The surface this binder covers is mostly helical, a stretch of leucines, methionines and aromatic rings with charged residues alongside. It belongs to an HTH arsR-type domain-containing protein from Pseudomonadota.

The target, possibly one domain of that protein: MVKYPASQLDRTFSALVDPTRRAILARLEREPGLSVTEIARPLPLKLPAVMKHLDVLSDAGLIARTKSGRTVSVELVAGPMEEAMAWLRRYERFWSASLDRLADLVEGEEG

The starting minibinder, 84 residues long: DDDEDEFLDRLIEILEEALERHPDYASLIQPGIRYLRLAKKLRRIARRNGDESKVERFAEIDRELPVPLEEAVRLLAIMMSRSQ

Co-folded model of the target and the binder:
Amino acid sequence: MVKYPASQLDRTFSALVDPTRRAILARLEREPGLSVTEIARPLPLKLPAVMKHLDVLSDAGLIARTKSGRTVSVELVAGPMEEAMAWLRRYERFWSASLDRLADLVEGEEG
Amino acid sequence: DDDEDEFLDRLIEILEEALERHPDYASLIQPGIRYLRLAKKLRRIARRNGDESKVERFAEIDRELPVPLEEAVRLLAIMMSRSQ
């Protein structure tokens, strides 16, 4: 449990469950600095629904909105995903032994 | 219970596609695929035998880990479905 900061990973996990939010993040990775309107244009959603998705991503720390004059641009914040990946890599050495135990249960005890 | 098998198949597809795009992540992705295939096989055995005891033991082993594999594999699959 100490090795799994549940609230941070839960927020990241919850934000990433929705395919629209994943599509928004993927686009921001390719095209940083898009406006809210530009993000919304290709989506089959009304602007308030897109704003709600952006709020969820922002609350999870996955995007930041920056105001420059009258324009609000949206940028990907890589840190939370990098932290989640680092967390997974930190524990990868435990996975082989754990999988062997699970495999023994499924395959080796089959009568 | 075809719905859960279909869900596991979907996660496997995501991770197999991710392995092709991200071979540098193979050390995380391949164990994830192996986990999902074991879970699917276990569910098939439990249905055939009418015995859920292995399912409960499987879950117990998973909870004993420093990182429950179920949660780690789901997070990995979701993260990989975003990376293009």
């Amino acid at each position: 449990m100490v090795k799994y900061p549940a609230s941070q990973l839960d927020r990241t996990f919850s934000a990433l469950v929705d395919p629209t939010r994943r599509a928004i993040l993927a686009r921001l990775e390719r095209e940083p600095g898009l406006s809210v309107t530009e993000i919304a244009r290709p989506l089959p959603l009304k602007l308030p629904a897109v704003m709600k998705h952006l709020d969820v991503l922002s609350d999870a720390g996955l995007i930041a909105r920056t105001k420059s004059g009258r324009t609000v641009s949206v940028e990907l914040v890589a840190g939370p995903m990098e932290e989640a990946m680092a967390w997974l890599r930190r524990y990868e050495r435990f996975w082989s032994a754990s999988l062997d135990r699970l495999a023994d249960l499924v395959e080796g005890e089959e009568g | 219970d075809d719905d859960e098998d279909e869900f596991l198949d979907r996660l496997i597809e995501i991770l197999e596609e991710a392995l092709e795009r991200h071979p540098d992540y193979a050390s995380l992705i391949q164990p994830g695929i192996r986990y999902l295939r074991l879970a699917k096989k276990l569910r098939r055995i439990a249905r055939r035998n009418g015995d859920e005891s292995k399912v409960e033991r499987f879950a117990e082993i998973d909870r004993e880990l420093p990182v429950p594999l179920e949660e780690a594999v789901r997070l990995l699959a979701i993260m990989m479905s975003r990376s293009q």

All structures and binding outcomes here are computed predictions, not measurements. Each design is made from the current lead, the best so far, and compared with it. Swapped residues are always the binder's, and the residues they touch are the target's.

What happens with phenylalanine in place of Leu28 and alanine in place of Arg57? Leu28, in helix 2, rests against the target's Leu88, Arg89, Glu92 and Trp95, while Arg57, in helix 3, touches Leu105. The pair brings a large predicted loss. No reliable bound arrangement emerges, and neither swap can be blamed alone.

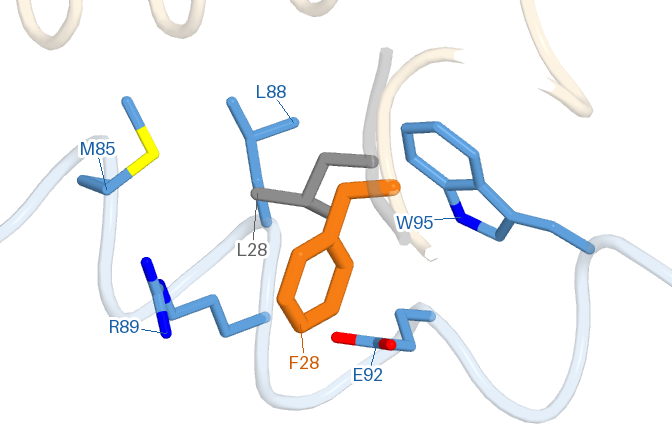
Phenylalanine (orange) in place of Leu28 (gray), overlaid on the earlier pose, with target Met85, Leu88, Arg89, Glu92 and Trp95 in blue. The close-ups each come from a single predicted structure, whose polar contacts are dashed; a bond that most other predictions lack is treated as absent in the text.

What about isoleucine in place of Phe58, a helix 3 ring lying against Leu102, Leu105 and Val106? This swap is predicted to diminish binding. The binder's placement is uncertain, but a smaller, branched side chain may cover this hydrophobic patch poorly.

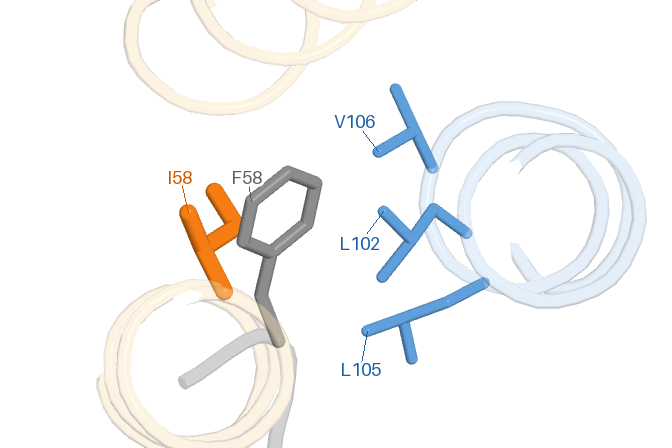
Isoleucine in place of Phe58, overlaid on the earlier pose, beside target Leu102, Leu105 and Val106.

How does valine fare in place of Arg82? This helix 4 arginine touches Arg22, Ala26 and Met81 and forms a salt bridge with Glu29. The swap is predicted to boost binding, and the design becomes the current lead. Valine keeps only Arg22 and Met81; removing a positive charge beside Arg22 may outweigh the lost bridge.

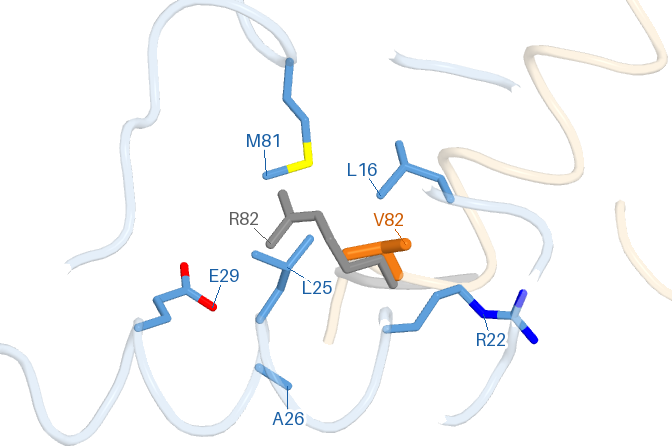
Valine in place of Arg82, near target Arg22, Ala26, Glu29 and Met81.

What comes of threonine in place of Ser27, which grazes Glu92 from helix 2? Predicted binding holds steady, and the current lead stays. Threonine hydrogen-bonds to Glu92, but the binder's Lys41 loses its salt bridge to Glu107, perhaps an even trade.

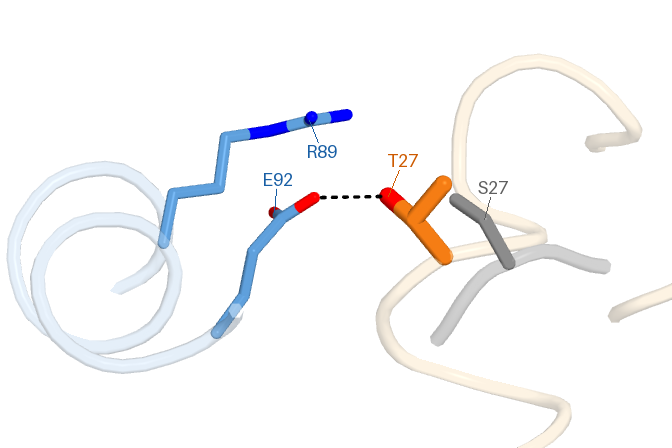
Threonine in place of Ser27, near target Arg89 and Glu92.

And methionine in place of Leu75, which leans on Phe13 from helix 4? Expected affinity is about the same, so leucine stays. Methionine meets the same ring, apparently doing the same hydrophobic job.

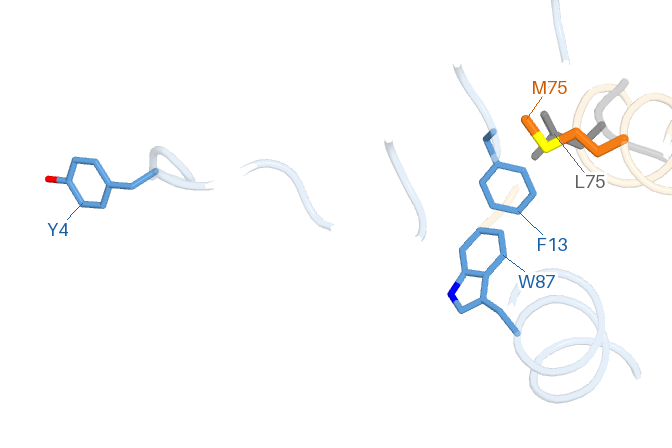
Methionine in place of Leu75, near target Tyr4, Phe13 and Trp87.

What does glutamate do in place of Asp24, a loop residue just brushing Arg89? Little changes in predicted binding, and the swap is dropped. The new hydrogen bond to Arg89 uses the binder's backbone, so the longer side chain probably adds little.

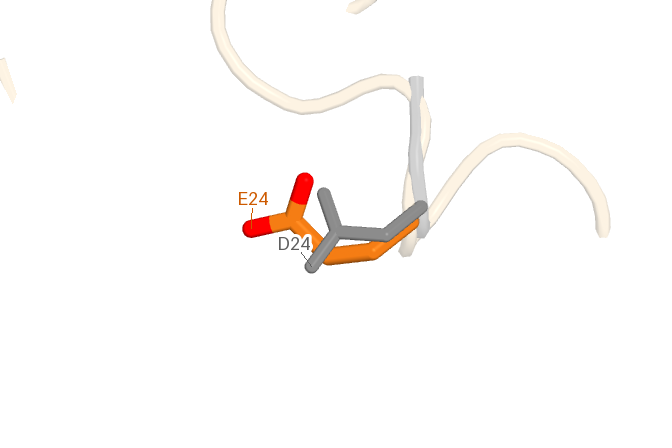
Glutamate in place of Asp24, with the old binder overlaid on the new pose and no target residue near enough to draw.

What follows from tryptophan in place of Phe58 together with aspartate in place of Pro66? Phe58 covers Leu102, Leu105 and Val106, and the loop proline touches Tyr91. Predicted binding is level, and neither swap is kept. Tryptophan spans Ser98, Arg101, Leu102 and Leu105, aspartate only skims Val2, Tyr4 and Tyr91, and the binder's Glu64 loses its bridge to Arg101. A large ring seems acceptable at 58, though the two effects could cancel.

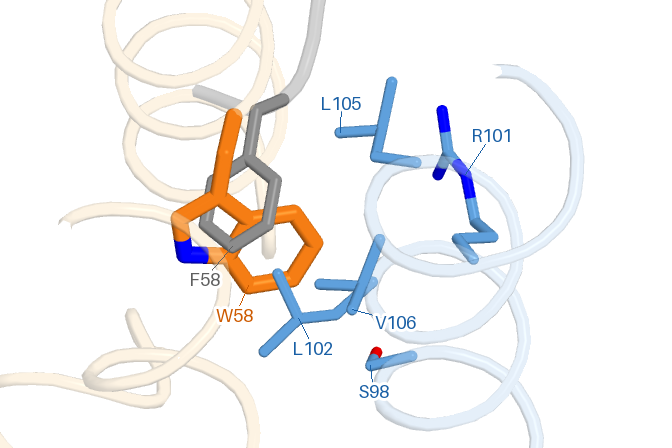
Tryptophan in place of Phe58, near target Ser98, Arg101, Leu102, Leu105 and Val106.

How about lysine in place of Pro31, which sits against Trp95 in helix 2? The answer is a predicted gain, and lysine is carried forward. It keeps Trp95, reaches Leu99 and forms a salt bridge with Glu92. Its hydrocarbon stem and charged tip plausibly suit this mixed surface, and removing proline may also steady the helix.

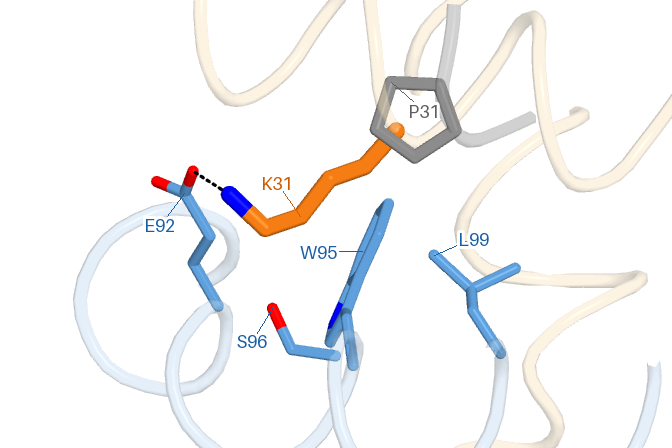
Lysine in place of Pro31, near target Glu92, Trp95, Ser96 and Leu99.

What if tyrosine stands in place of Leu38, which meets Leu102, Ala103 and Val106 from helix 2? Affinity is expected to stay much the same, and leucine remains. Tyrosine touches the same residues, suggesting that its extra bulk finds little more to cover.

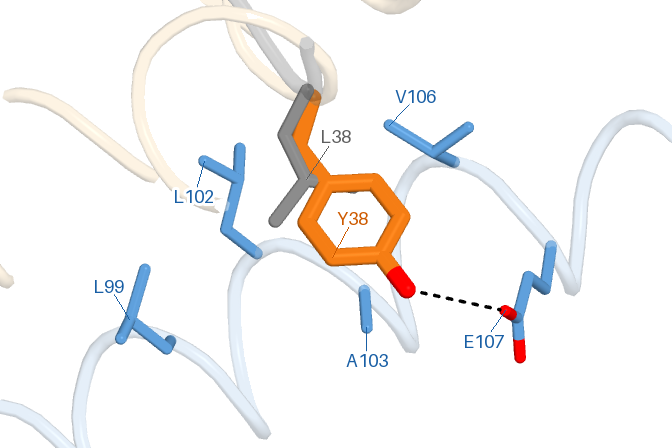
Tyrosine in place of Leu38, near target Leu102, Ala103 and Val106.

What does proline do in place of Leu75, which now touches Leu9, Phe13 and Leu88? Predicted binding hardly moves, and the current lead stands. Proline retains only Phe13 and usually strains a helix, so its contacts do not explain this tolerance.

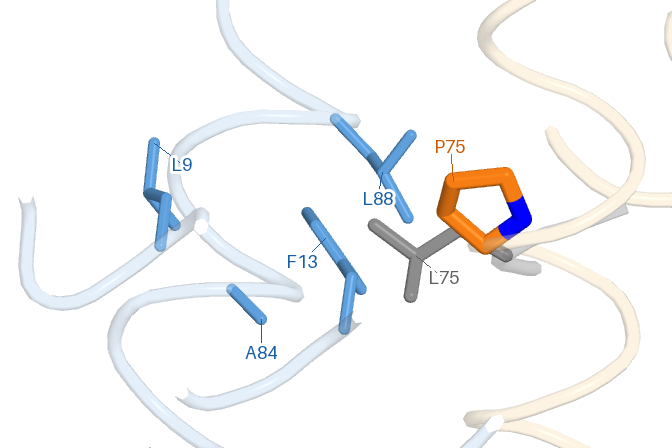
Proline in place of Leu75, near target Leu9, Phe13, Ala84 and Leu88.

How does isoleucine serve in place of Lys54? This helix 3 lysine touches Leu105, hydrogen-bonds to its backbone and pairs with Glu109. The prediction is essentially unchanged binding, so lysine stays. Isoleucine keeps only nonpolar contact with Leu105, suggesting that those polar links contribute little overall.

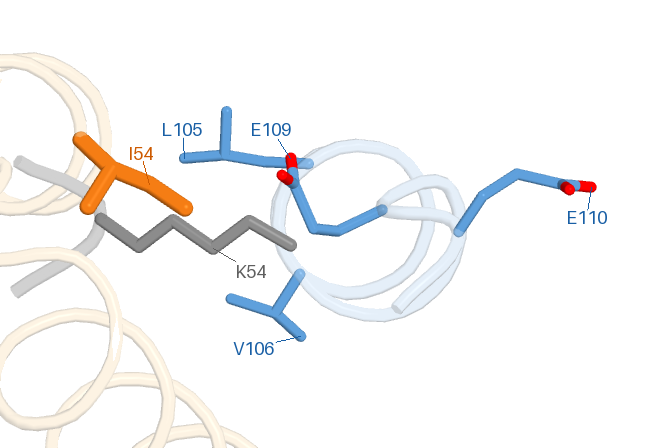
Isoleucine in place of Lys54, near target Leu105, Val106, Glu109 and Glu110.

What of histidine in place of Leu75 with leucine in place of Ser83? Leu75 contacts Leu9, Phe13 and Leu88, while Ser83, in the loop after helix 4, scarcely reaches Glu29. Together they are expected to enhance affinity, and both enter the current lead. Histidine holds only Phe13, whereas leucine settles onto Met81 and Met85. Covering those methionines is a plausible cause, but neither swap is tested alone.

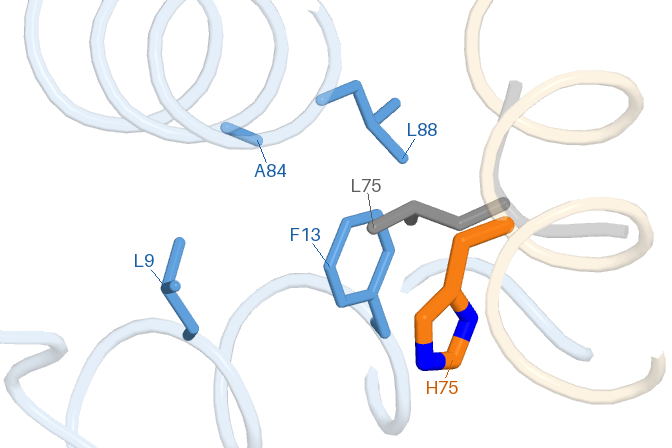
Histidine in place of Leu75, near target Leu9, Phe13, Ala84 and Leu88.

What happens with glutamate in place of Ile78, a helix 4 neighbor of the target's Leu16? It is predicted to boost binding and is kept. Glutamate still touches Leu16 and adds Arg22. No salt bridge appears, so reaching that arginine may matter more than charge.

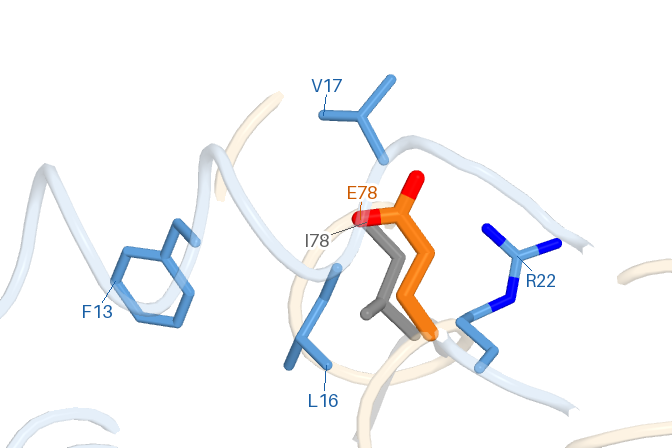
Glutamate in place of Ile78, near target Phe13, Leu16, Val17 and Arg22.

And tyrosine in place of Leu69, which lies against Trp95 and Leu99 in helix 4? This design is expected to reduce affinity and is set aside. Tyrosine keeps both partners, but among other shifts the binder's Lys31 loses Trp95. The larger ring may crowd a patch the two share.

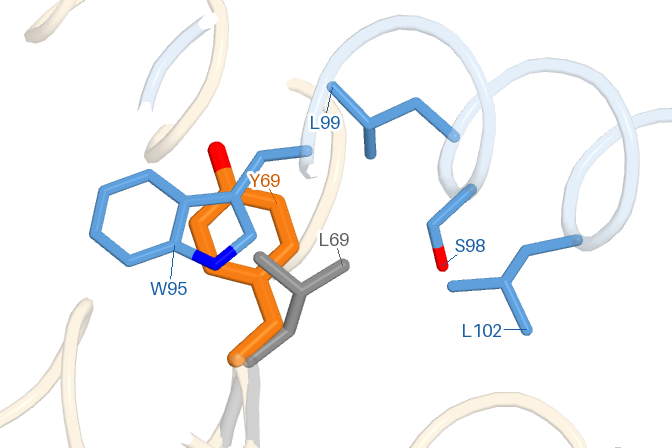
Tyrosine in place of Leu69, near target Trp95, Ser98, Leu99 and Leu102.

What comes of arginine in place of Asn49, a helix 2 residue with no lasting target contact? Predicted binding stays level, and asparagine remains. Arginine forms salt bridges with Glu109 and Glu110, but near the end of the target chain, mobility and water may make them worth little.

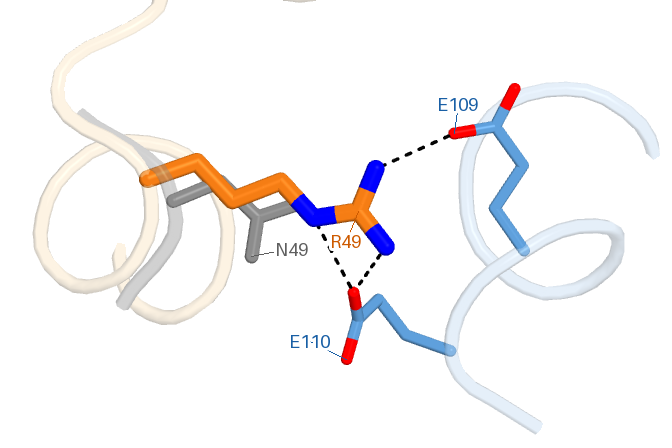
Arginine in place of Asn49, near target Glu109 and Glu110.

How does phenylalanine fare in place of Tyr35, which rests on Leu99 and Leu102 from helix 2? Expected affinity is similar, and tyrosine stays. Both contacts survive, so the ring probably matters more than the hydroxyl.

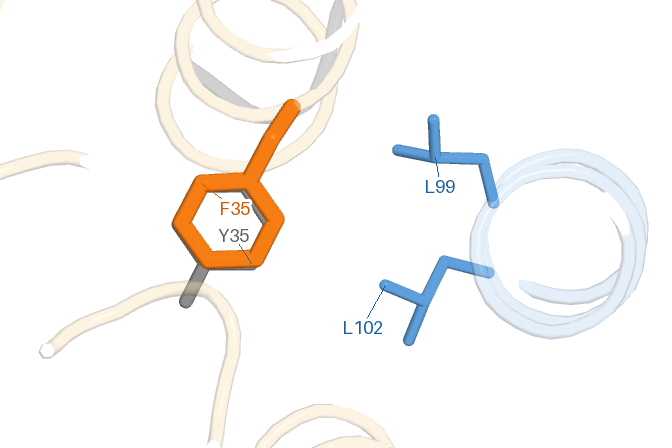
Phenylalanine in place of Tyr35, near target Leu99 and Leu102.

What about leucine in place of Glu78, which touches Leu16 and Arg22? There is no clear predicted change, and glutamate stays. Leucine loses Leu16 but holds Arg22, supporting the inference that negative charge is unnecessary here.

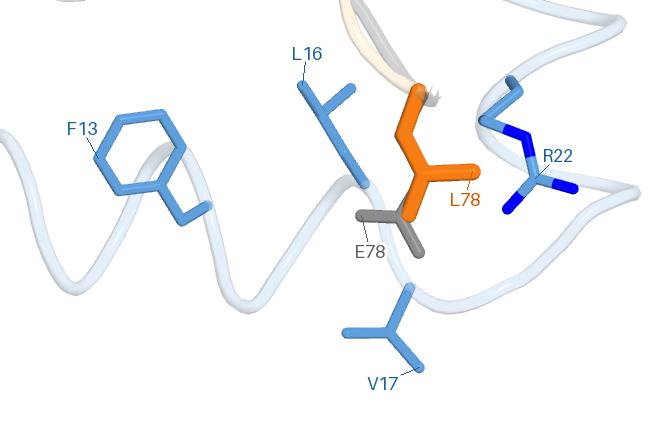
Leucine in place of Glu78, near target Phe13, Leu16, Val17 and Arg22.

What if arginine in place of Asn49 accompanies isoleucine in place of Met79? Asn49 has no stable partner, while Met79, in helix 4, touches Leu16, Met81, Ala84 and Met85. Predicted binding is about equal, and neither swap is adopted. Arginine pairs with Glu109, and isoleucine keeps all but Leu16. Since the arginine alone is neutral, isoleucine appears tolerated.

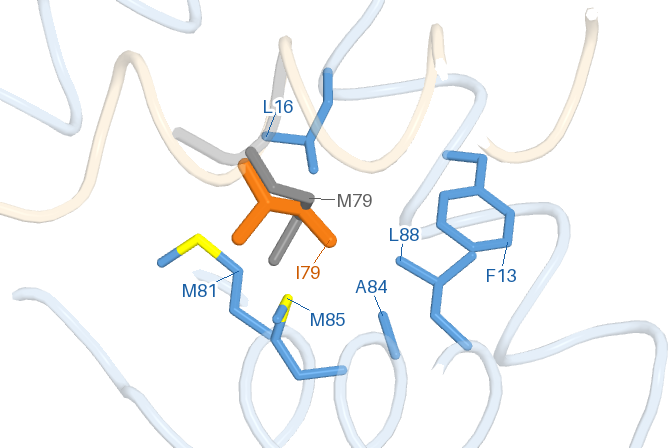
Isoleucine in place of Met79, near target Leu16, Met81, Ala84 and Met85.

The best design overall carries Lys31, His75, Glu78, Val82 and Leu83. It shows a large predicted gain over the start, with a confidently modelled interface.

Its sequence: DDDEDEFLDRLIEILEEALERHPDYASLIQKGIRYLRLAKKLRRIARRNGDESKVERFAEIDRELPVPLEEAVRHLAEMMSVLQ

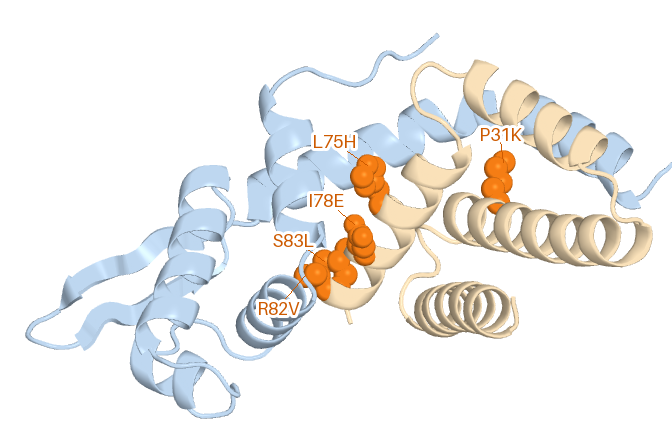
The whole final complex, with the target pale blue, the binder pale orange and side chains that differ from the start as orange spheres.

What, then, does this target want? The predictions favor hydrophobic cover along its helix from Leu88 to Val106, supplied by the binder's Leu28, Tyr35, Leu38, Phe58 and Leu69. They favor a large ring at binder position 58, leucine over tyrosine at 69, and lysine at 31, where it can lie across the target's Trp95 and pair with Glu92. Around the target's Arg22, Met81 and Met85, they favor nonpolar binder residues at 79 and 82, a side chain at 78 that reaches Arg22, and Leu83 together with His75.

The predictions argue against isoleucine at 58, arginine at 82, and phenylalanine at 28 combined with alanine at 57. Extra polar links from binder positions 24, 27 and 49 bring no predicted gain, so a new contact alone is a poor reason to keep a swap.